The target is a bacterial aspartyl protease.

Target sequence: MGLFQKKVKVSNSKNPDRFFEGEFWVDTGALYSFIPENELQKIVVMPTSKRNLILADGRQDTRLLGFCDFQIEGLEGGIPCPVIFVPKDSLLLLGATALENFGVEVDPIRKILKPILAVIGGFLASHCEAGKMGQEQCE

Starting minibinder: ESERESLLRILKYIIVMLEPIRDSDGFDVEEVREPLRFYAEVYVEIMRDARHLLSDEEFRREVRRLYRLVREVARKYGLEDLLEEMERAQ

In silico complex, binder last:
Amino acid sequence: MGLFQKKVKVSNSKNPDRFFEGEFWVDTGALYSFIPENELQKIVVMPTSKRNLILADGRQDTRLLGFCDFQIEGLEGGIPCPVIFVPKDSLLLLGATALENFGVEVDPIRKILKPILAVIGGFLASHCEAGKMGQEQCE
Amino acid sequence: ESERESLLRILKYIIVMLEPIRDSDGFDVEEVREPLRFYAEVYVEIMRDARHLLSDEEFRREVRRLYRLVREVARKYGLEDLLEEMERAQ
Repeated sequence: MGLFQKKVKVSNSKNPDRFFEGEFWVDTGALYSFIPENELQKIVVMPTSKRNLILADGRQDTRLLGFCDFQIEGLEGGIPCPVIFVPKDSLLLLGATALENFGVEVDPIRKILKPILAVIGGFLASHCEAGKMGQEQCE
Repeated sequence: ESERESLLRILKYIIVMLEPIRDSDGFDVEEVREPLRFYAEVYVEIMRDARHLLSDEEFRREVRRLYRLVREVARKYGLEDLLEEMERAQ
């Protein structure tokens, strides 16, 4: 179970009128976000690949993967994120790839998502004159 | 969960998604192309790597149903080029 929840609006990238909102547990131990297949079916998100996952009990299982647009409470913008199709009544999990797409990390003490500050020195091996971007930090 | 059960669950879900695509006019070709390519690839992978499961009646039935639906949807949307590998894999 994650440390706290965030409200997320999940929509079909091709038809934004197909959406749902849910309370997602923020779970940095999960690589991908998890959404029950019945919710994904309601908004007609079609799987386009599959992943072999290691379940919490150590068993491996193959699950379908697709992409949805996420809008996370308190953060700007809708960003496409990978989601794993999980059984009906499973928890909604907000996984590491979604946090990375939004450029945020977890503050477990305050129970919030906060921006990851980009280190300008990370451009030392390459250049970034074209990479100046406006965001709370560059990237 | 066994290989059979995992693949059967995947097959049944893909079939549930394909049926409204076949039966409805609410999709355009750009929505269908990549999912359909993936579903054809699932068939090819089963025929390449999991043929031994075809001895199971339920599994064989769902694989045949997947084949028919992928073909029908490809024809509906003019995506018959996606069928080439699937037809060779039979």

Nothing here was measured in a lab: every structure and every outcome is a computed prediction.

The first variant puts methionine in place of the binder's Ile10, which rests against target Thr62 and Leu64. Its engagement with the target likely fades. Met10 keeps Leu64 but trades Thr62 for Lys50, a shift that does not clearly explain the decline.

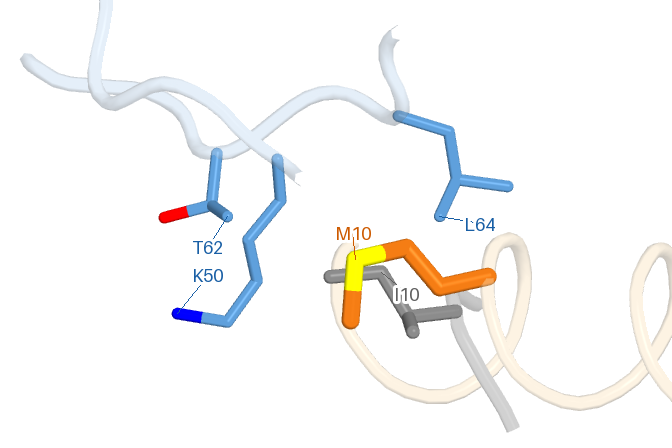
Methionine in place of Ile10 near target Lys50, Thr62 and Leu64, with the old side chain gray, the new one orange and target residues blue. Only one of the repeated predictions is pictured each time, with dashes for its possible hydrogen bonds; a bond that most other predictions lack is treated as absent in the text.

Next come asparagine in place of Arg9, leucine for Met17, histidine for Phe27 and isoleucine for Glu30. Arg9 forms a salt bridge with target Asp61 and a hydrogen bond to the Thr62 backbone. Met17 and Phe27 cover target Val44 and Met46, while Glu30 grazes Lys14. Checked in silico, this looks like a major downgrade. Asn9 holds nothing, Leu17 moves to target Pro47 and His27 only brushes Val44. Uncovering a hydrophobic patch while losing a charge pair probably costs dearly.

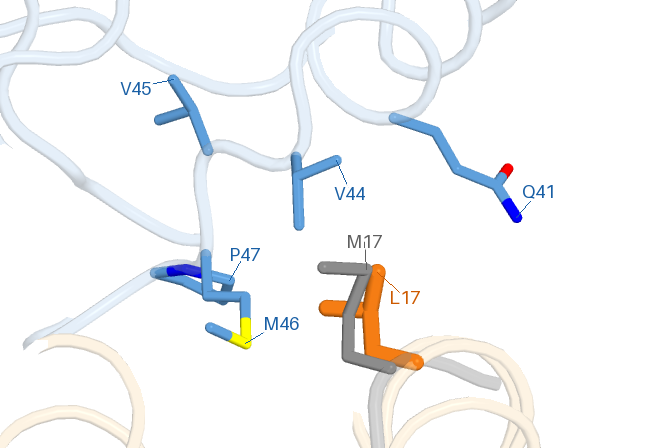
Leucine in place of Met17, with target Val44, Met46 and Pro47.

Another variant has tyrosine in place of Phe27, alanine for Pro35, isoleucine for Phe38 and arginine for Tyr39. Pro35 touches target Met46 and Thr48, Phe38 lies across Pro47 through Lys50 and Leu64, and Tyr39 hydrogen-bonds to the Pro47 backbone. By the model's reckoning, it binds far more weakly than the current lead, still the starting design. No reliable bound arrangement emerges, perhaps because so much of the second helix's contact face changes at once.

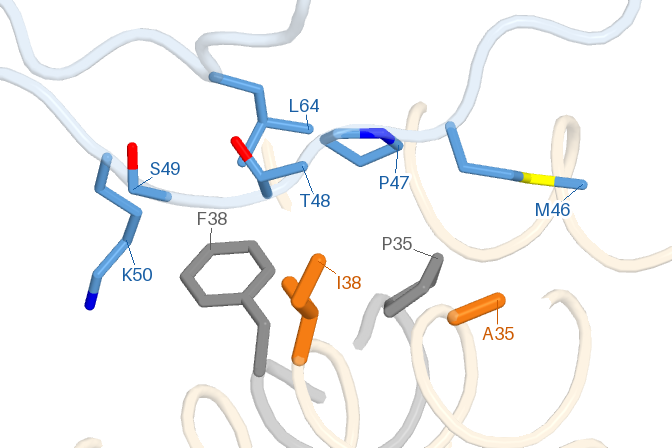
Isoleucine in place of Phe38 and alanine in place of Pro35, beside target Met46 through Lys50 and Leu64.

Now arginine goes in place of Glu1, valine replaces Tyr13, serine Pro35 and tryptophan Tyr39. Glu1 sits near the like-charged target Asp61, Tyr13 fits among Glu37, Pro47, Leu64 and Phe85, and the other two flank Pro47. Here the replacements lower predicted binding. Val13 reaches only Leu64 and Phe85, Ser35 loses Thr48, and Trp39 lacks the backbone hydrogen bond. Those losses seem to outweigh any relief from charge repulsion.

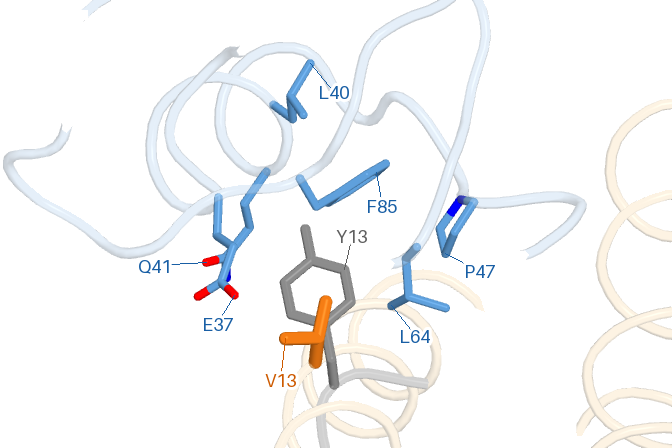
Valine in place of Tyr13, among target Glu37, Pro47, Leu64 and Phe85.

Take tyrosine in place of Arg9, valine for Phe27, histidine for Glu34 and tyrosine for Glu45. Arg9 and Glu45 pair with target Asp61 and Lys50, Phe27 covers Val44 and Met46, and Glu34 skims Thr48. Think of this as a steep downgrade to predicted binding. The model cannot place the binder with any certainty, plausibly because salt bridges and hydrophobic cover disappear together.

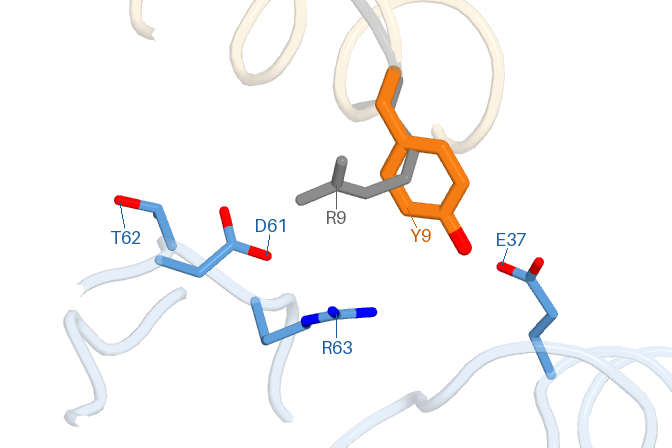
Tyrosine in place of Arg9, laid onto the earlier design's pose near target Asp61, Thr62 and Arg63.

The next variant carries glutamine in place of Glu1, isoleucine for Arg9, glycine for Glu30 and tyrosine for Phe38. The main contacts involved are Arg9's with target Asp61 and Phe38's with Pro47 through Lys50 and Leu64. Engagement likely fades sharply. Ile9 cannot form the salt bridge, and Tyr38 keeps only Thr48 and Ser49. The added hydroxyl may fit poorly, though its effect is not isolated.

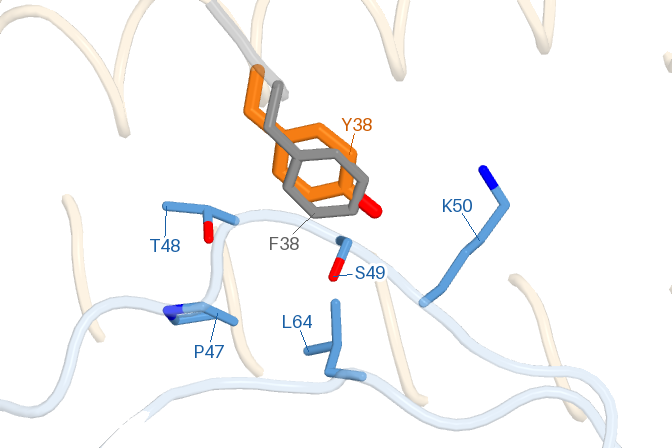
Tyrosine in place of Phe38, with target Pro47 through Lys50 and Leu64.

Then come valine in place of Ile10, histidine for Tyr13, isoleucine for Met17 and glycine for Glu34. The first three line the binder's first helix, meeting target Leu64, Phe85 and Met46 among others, while Glu34 lies by Thr48. In silico, this looks like a severe downgrade. No dependable pose remains. Shorter side chains may leave gaps, and glycine tends to loosen a helix.

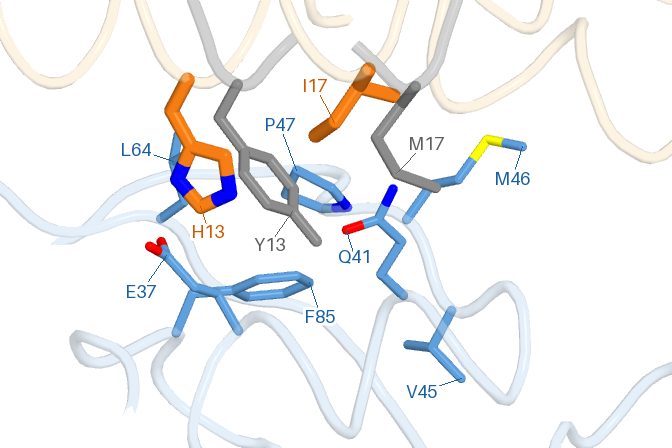
Histidine in place of Tyr13 and isoleucine in place of Met17, near target Glu37, Met46, Pro47 and Phe85.

A single replacement follows: methionine in place of Phe38, the ring spanning target Pro47 through Lys50 and Leu64. By the model's reckoning, this is a weaker binder than the current lead. Met38 retains Thr48, Ser49 and Lys50 but misses Pro47 and Leu64. Being hydrophobic is apparently not enough, and the ring's shape matters.

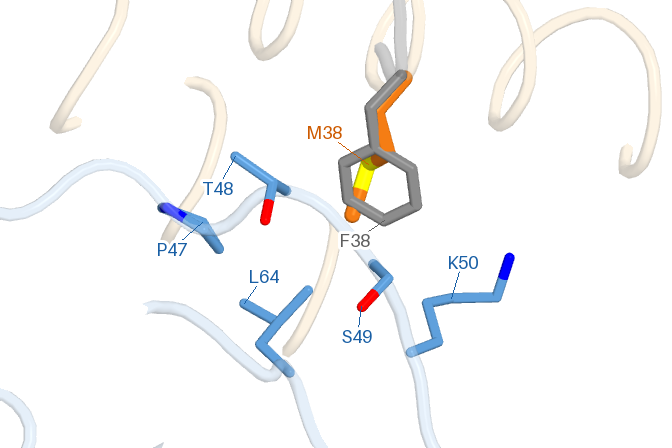
Methionine in place of Phe38, with target Pro47, Lys50 and Leu64.

Consider glutamate in place of Tyr13, phenylalanine for Met17, threonine for Glu34 and tryptophan for Tyr39. The old residues surround target Met46, Pro47 and Thr48, with Tyr13 also reaching Glu37 and Phe85. Here predicted binding stays about steady. Glu13 brings its negative charge close to target Glu37, but Phe17 spreads onto Gln41, Val45, Pro47 and Phe85, and Trp39 keeps the backbone hydrogen bond. The new ring at 17 may make up for the one lost at 13.

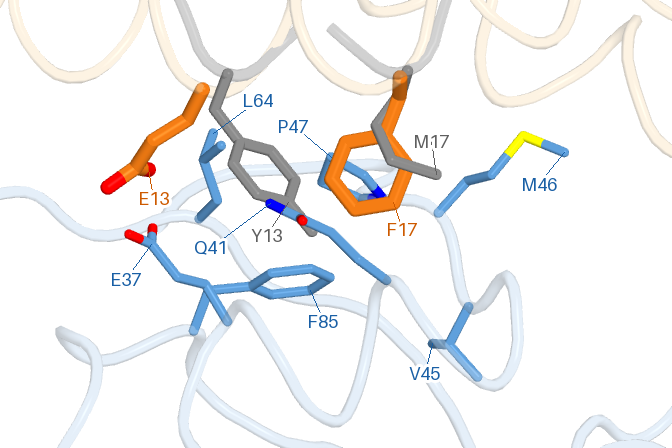
Phenylalanine in place of Met17 and glutamate in place of Tyr13, near target Glu37, Gln41, Pro47 and Phe85.

Next are arginine in place of Ser6, histidine for Tyr13, valine for Phe27 and aspartate for Glu45. Ser6 hydrogen-bonds to target Asp61, Tyr13 reaches Pro47 and Phe85, Phe27 touches Met46, and Glu45 pairs with Lys50. Think of this as a predicted downgrade to binding. All those contacts vanish, although His13 gains a hydrogen bond to target Glu37. The shorter side chains at 13, 27 and 45 probably lack the reach.

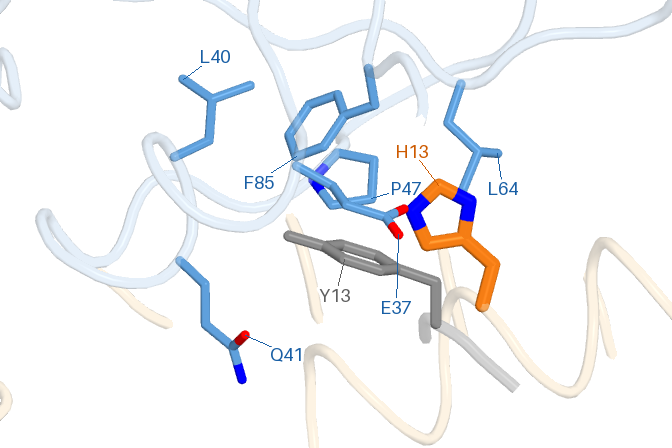
Histidine in place of Tyr13, with target Glu37, Pro47, Leu64 and Phe85.

Another variant has glutamine in place of Ser6, glutamate for Gly26, tyrosine for Phe27 and aspartate for Glu31. Ser6 bonds to target Asp61, Gly26 grazes Arg18, Phe27 covers Val44 and Met46, and Glu31 pairs with Arg18. Engagement likely intensifies, and this becomes the current lead. Glu26 takes over the Arg18 salt bridge, Asp31 forms one with Lys14, and Tyr27 hydrogen-bonds to Arg18 while staying on Met46. Gln6 reaches the target's Thr62 backbone. Better pairing with the positively charged target loop is a plausible cause, though no replacement can claim sole credit.

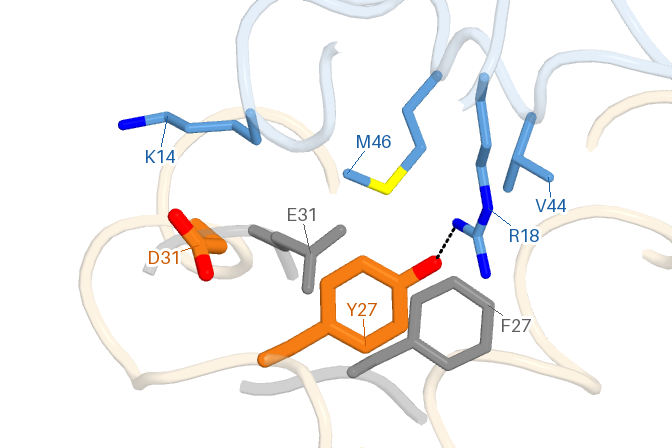
Tyrosine in place of Phe27 and aspartate in place of Glu31, with target Lys14, Arg18 and Met46.

Onto that lead go aspartate in place of Glu26, leucine for Glu34 and proline for both Phe38 and Tyr39. These residues hold target Arg18, Thr48 and the stretch around Pro47. Checked in silico, it looks like a drastic downgrade. No trustworthy complex is found. Consecutive prolines probably break the helix, besides removing its aromatic contacts.

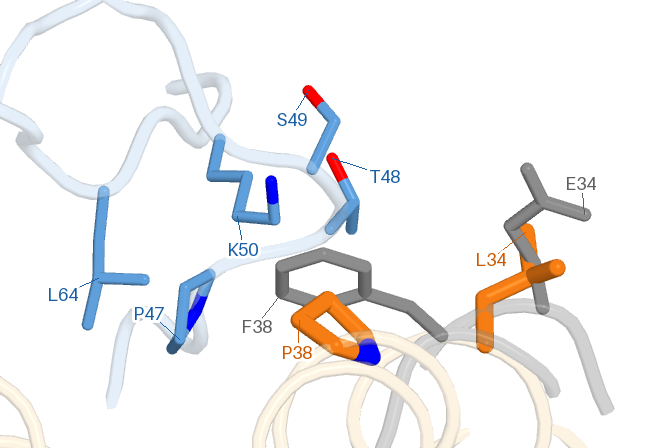
Proline in place of Phe38 and leucine in place of Glu34, by target Pro47 through Lys50 and Leu64.

Methionine in place of Ile10 returns alone, in a lead where the isoleucine touches target Leu64. By the model's reckoning, the variant binds about as well as the current lead, which stays. Met10 adds target Lys50 and Thr62, while binder Tyr27 loses its hydrogen bond to Arg18. The effect of this replacement seems to depend on its surroundings.

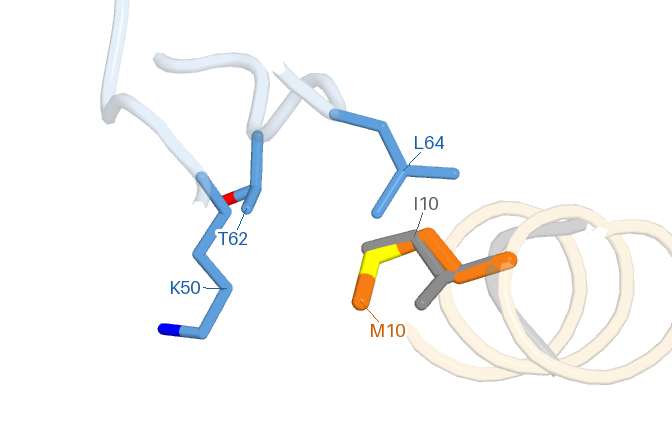
Methionine in place of Ile10, with target Lys50, Thr62 and Leu64.

Methionine in place of Ile10, beside target Leu64, is now joined by tyrosine for His52, alanine for Val63 and arginine for Glu84, none of which steadily touches the target. Here the replacements lower predicted binding. Met10 meets only Leu64, and binder Arg9 slips off target Glu37. The contacts explain little, and an effect on the binder's own fold is possible.

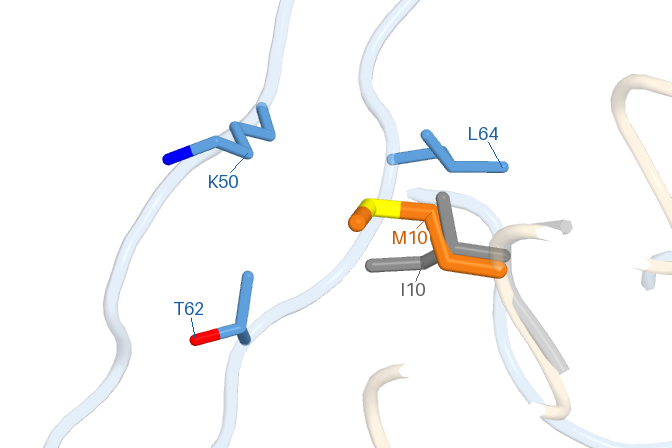
Methionine in place of Ile10, shown beside target Lys50, Thr62 and Leu64.

Now leucine goes in place of Ile21, which leans on target Met46. Think of it as a predicted upgrade to binding, and the new lead. Leu21 touches the same residue, so the contacts give no reason. Leucine may fit more snugly or sit more comfortably in the helix.

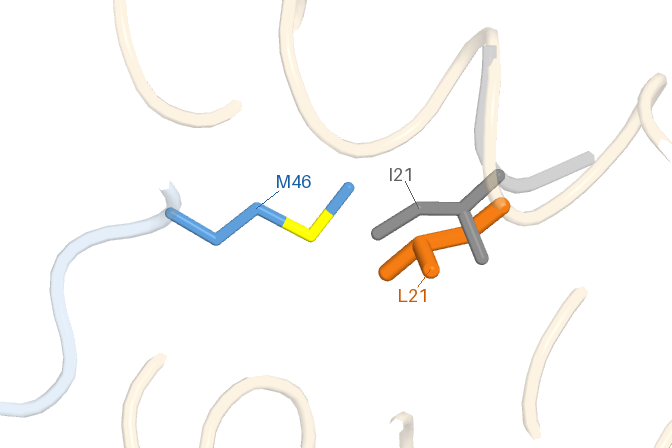
Leucine in place of Ile21, against target Met46.

The next variant combines methionine in place of Ile10, valine for Pro20, phenylalanine for Val42 and glutamate for Asp49. Ile10 meets target Leu64, Pro20 skims Val44 and Met46, and the others make no lasting contact. Engagement likely intensifies, and all four replacements carry forward. Val20 settles onto Val44 and Met46, Phe42 lies against Lys50, Met10 adds Thr62, and Glu49 stays clear of the target. Broader nonpolar contact and one less proline in the helix may both help.

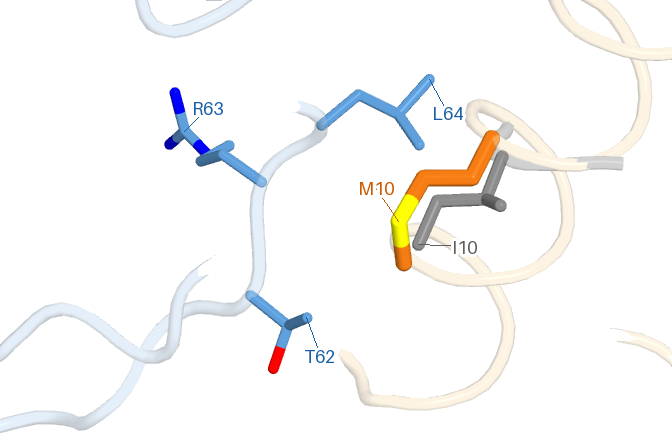
Methionine in place of Ile10, near target Thr62, Arg63 and Leu64.

Then come tryptophan in place of Tyr13, phenylalanine for both Met17 and Tyr27, and histidine for Arg37. In this lead, Tyr13 hydrogen-bonds to the target backbone at Leu40, Gln41 and Val45. Met17 covers Val44 and Met46, Tyr27 bonds to Arg18, and Arg37 has no steady partner. In silico, this looks like a large downgrade. Trp13 bonds to Glu37 but loses the backbone links, Phe27 cannot hydrogen-bond to Arg18, and Val20 leaves the target. Phe17 spreads as it did before, so large rings at both 13 and 17 may crowd each other.

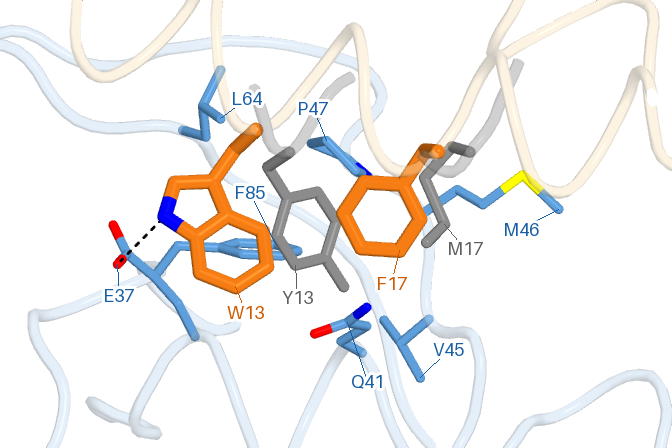
Tryptophan in place of Tyr13 and phenylalanine in place of Met17, among target Glu37, Gln41, Pro47 and Phe85.

The best design overall carries Gln6, Met10, Val20, Leu21, Glu26, Tyr27, Asp31, Phe42 and Glu49. It is predicted to bind far better than the start, with a confidently modelled interface.

Final sequence: ESEREQLLRMLKYIIVMLEVLRDSDEYDVEDVREPLRFYAEFYVEIMREARHLLSDEEFRREVRRLYRLVREVARKYGLEDLLEEMERAQ

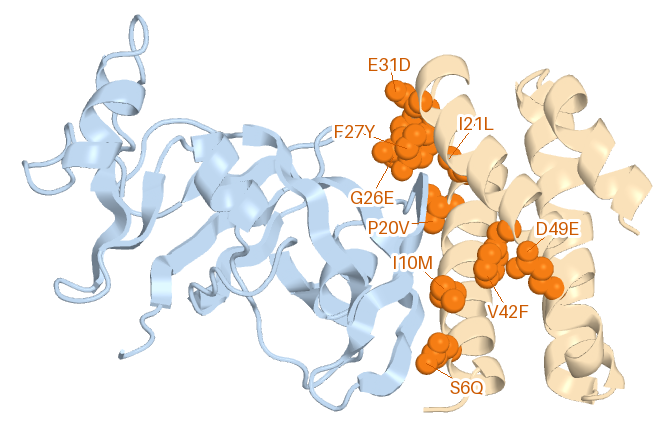
The final complex, with the target pale blue, the binder pale orange and side chains that differ from the start as orange spheres.

The predictions favor a binder built around aromatic anchors. Tyrosine at 13 fills the site by target Pro47, Leu64 and Phe85 while bonding to the backbone, phenylalanine at 38 spans Pro47 through Lys50 and Leu64, and tyrosine at 39 holds the Pro47 backbone. Nonpolar side chains at 17, 20 and 21 cover the target's Val44 and Met46 patch, helped by proline at 35. Methionine at 10 suits some surroundings but showed no benefit alone.

Around that core, the predictions favor acids at 26 and 31 facing target Arg18 and Lys14, tyrosine at 27, glutamine at 6 by Asp61, and phenylalanine at 42 with glutamate at 45 beside Lys50. They disfavor replacing Phe38, shrinking 13 without filling the space, stripping away salt bridges, and putting prolines at 38 and 39. Most of these preferences come from combined replacements, and the clearest evidence for single positions supports leucine at 21 and phenylalanine at 38.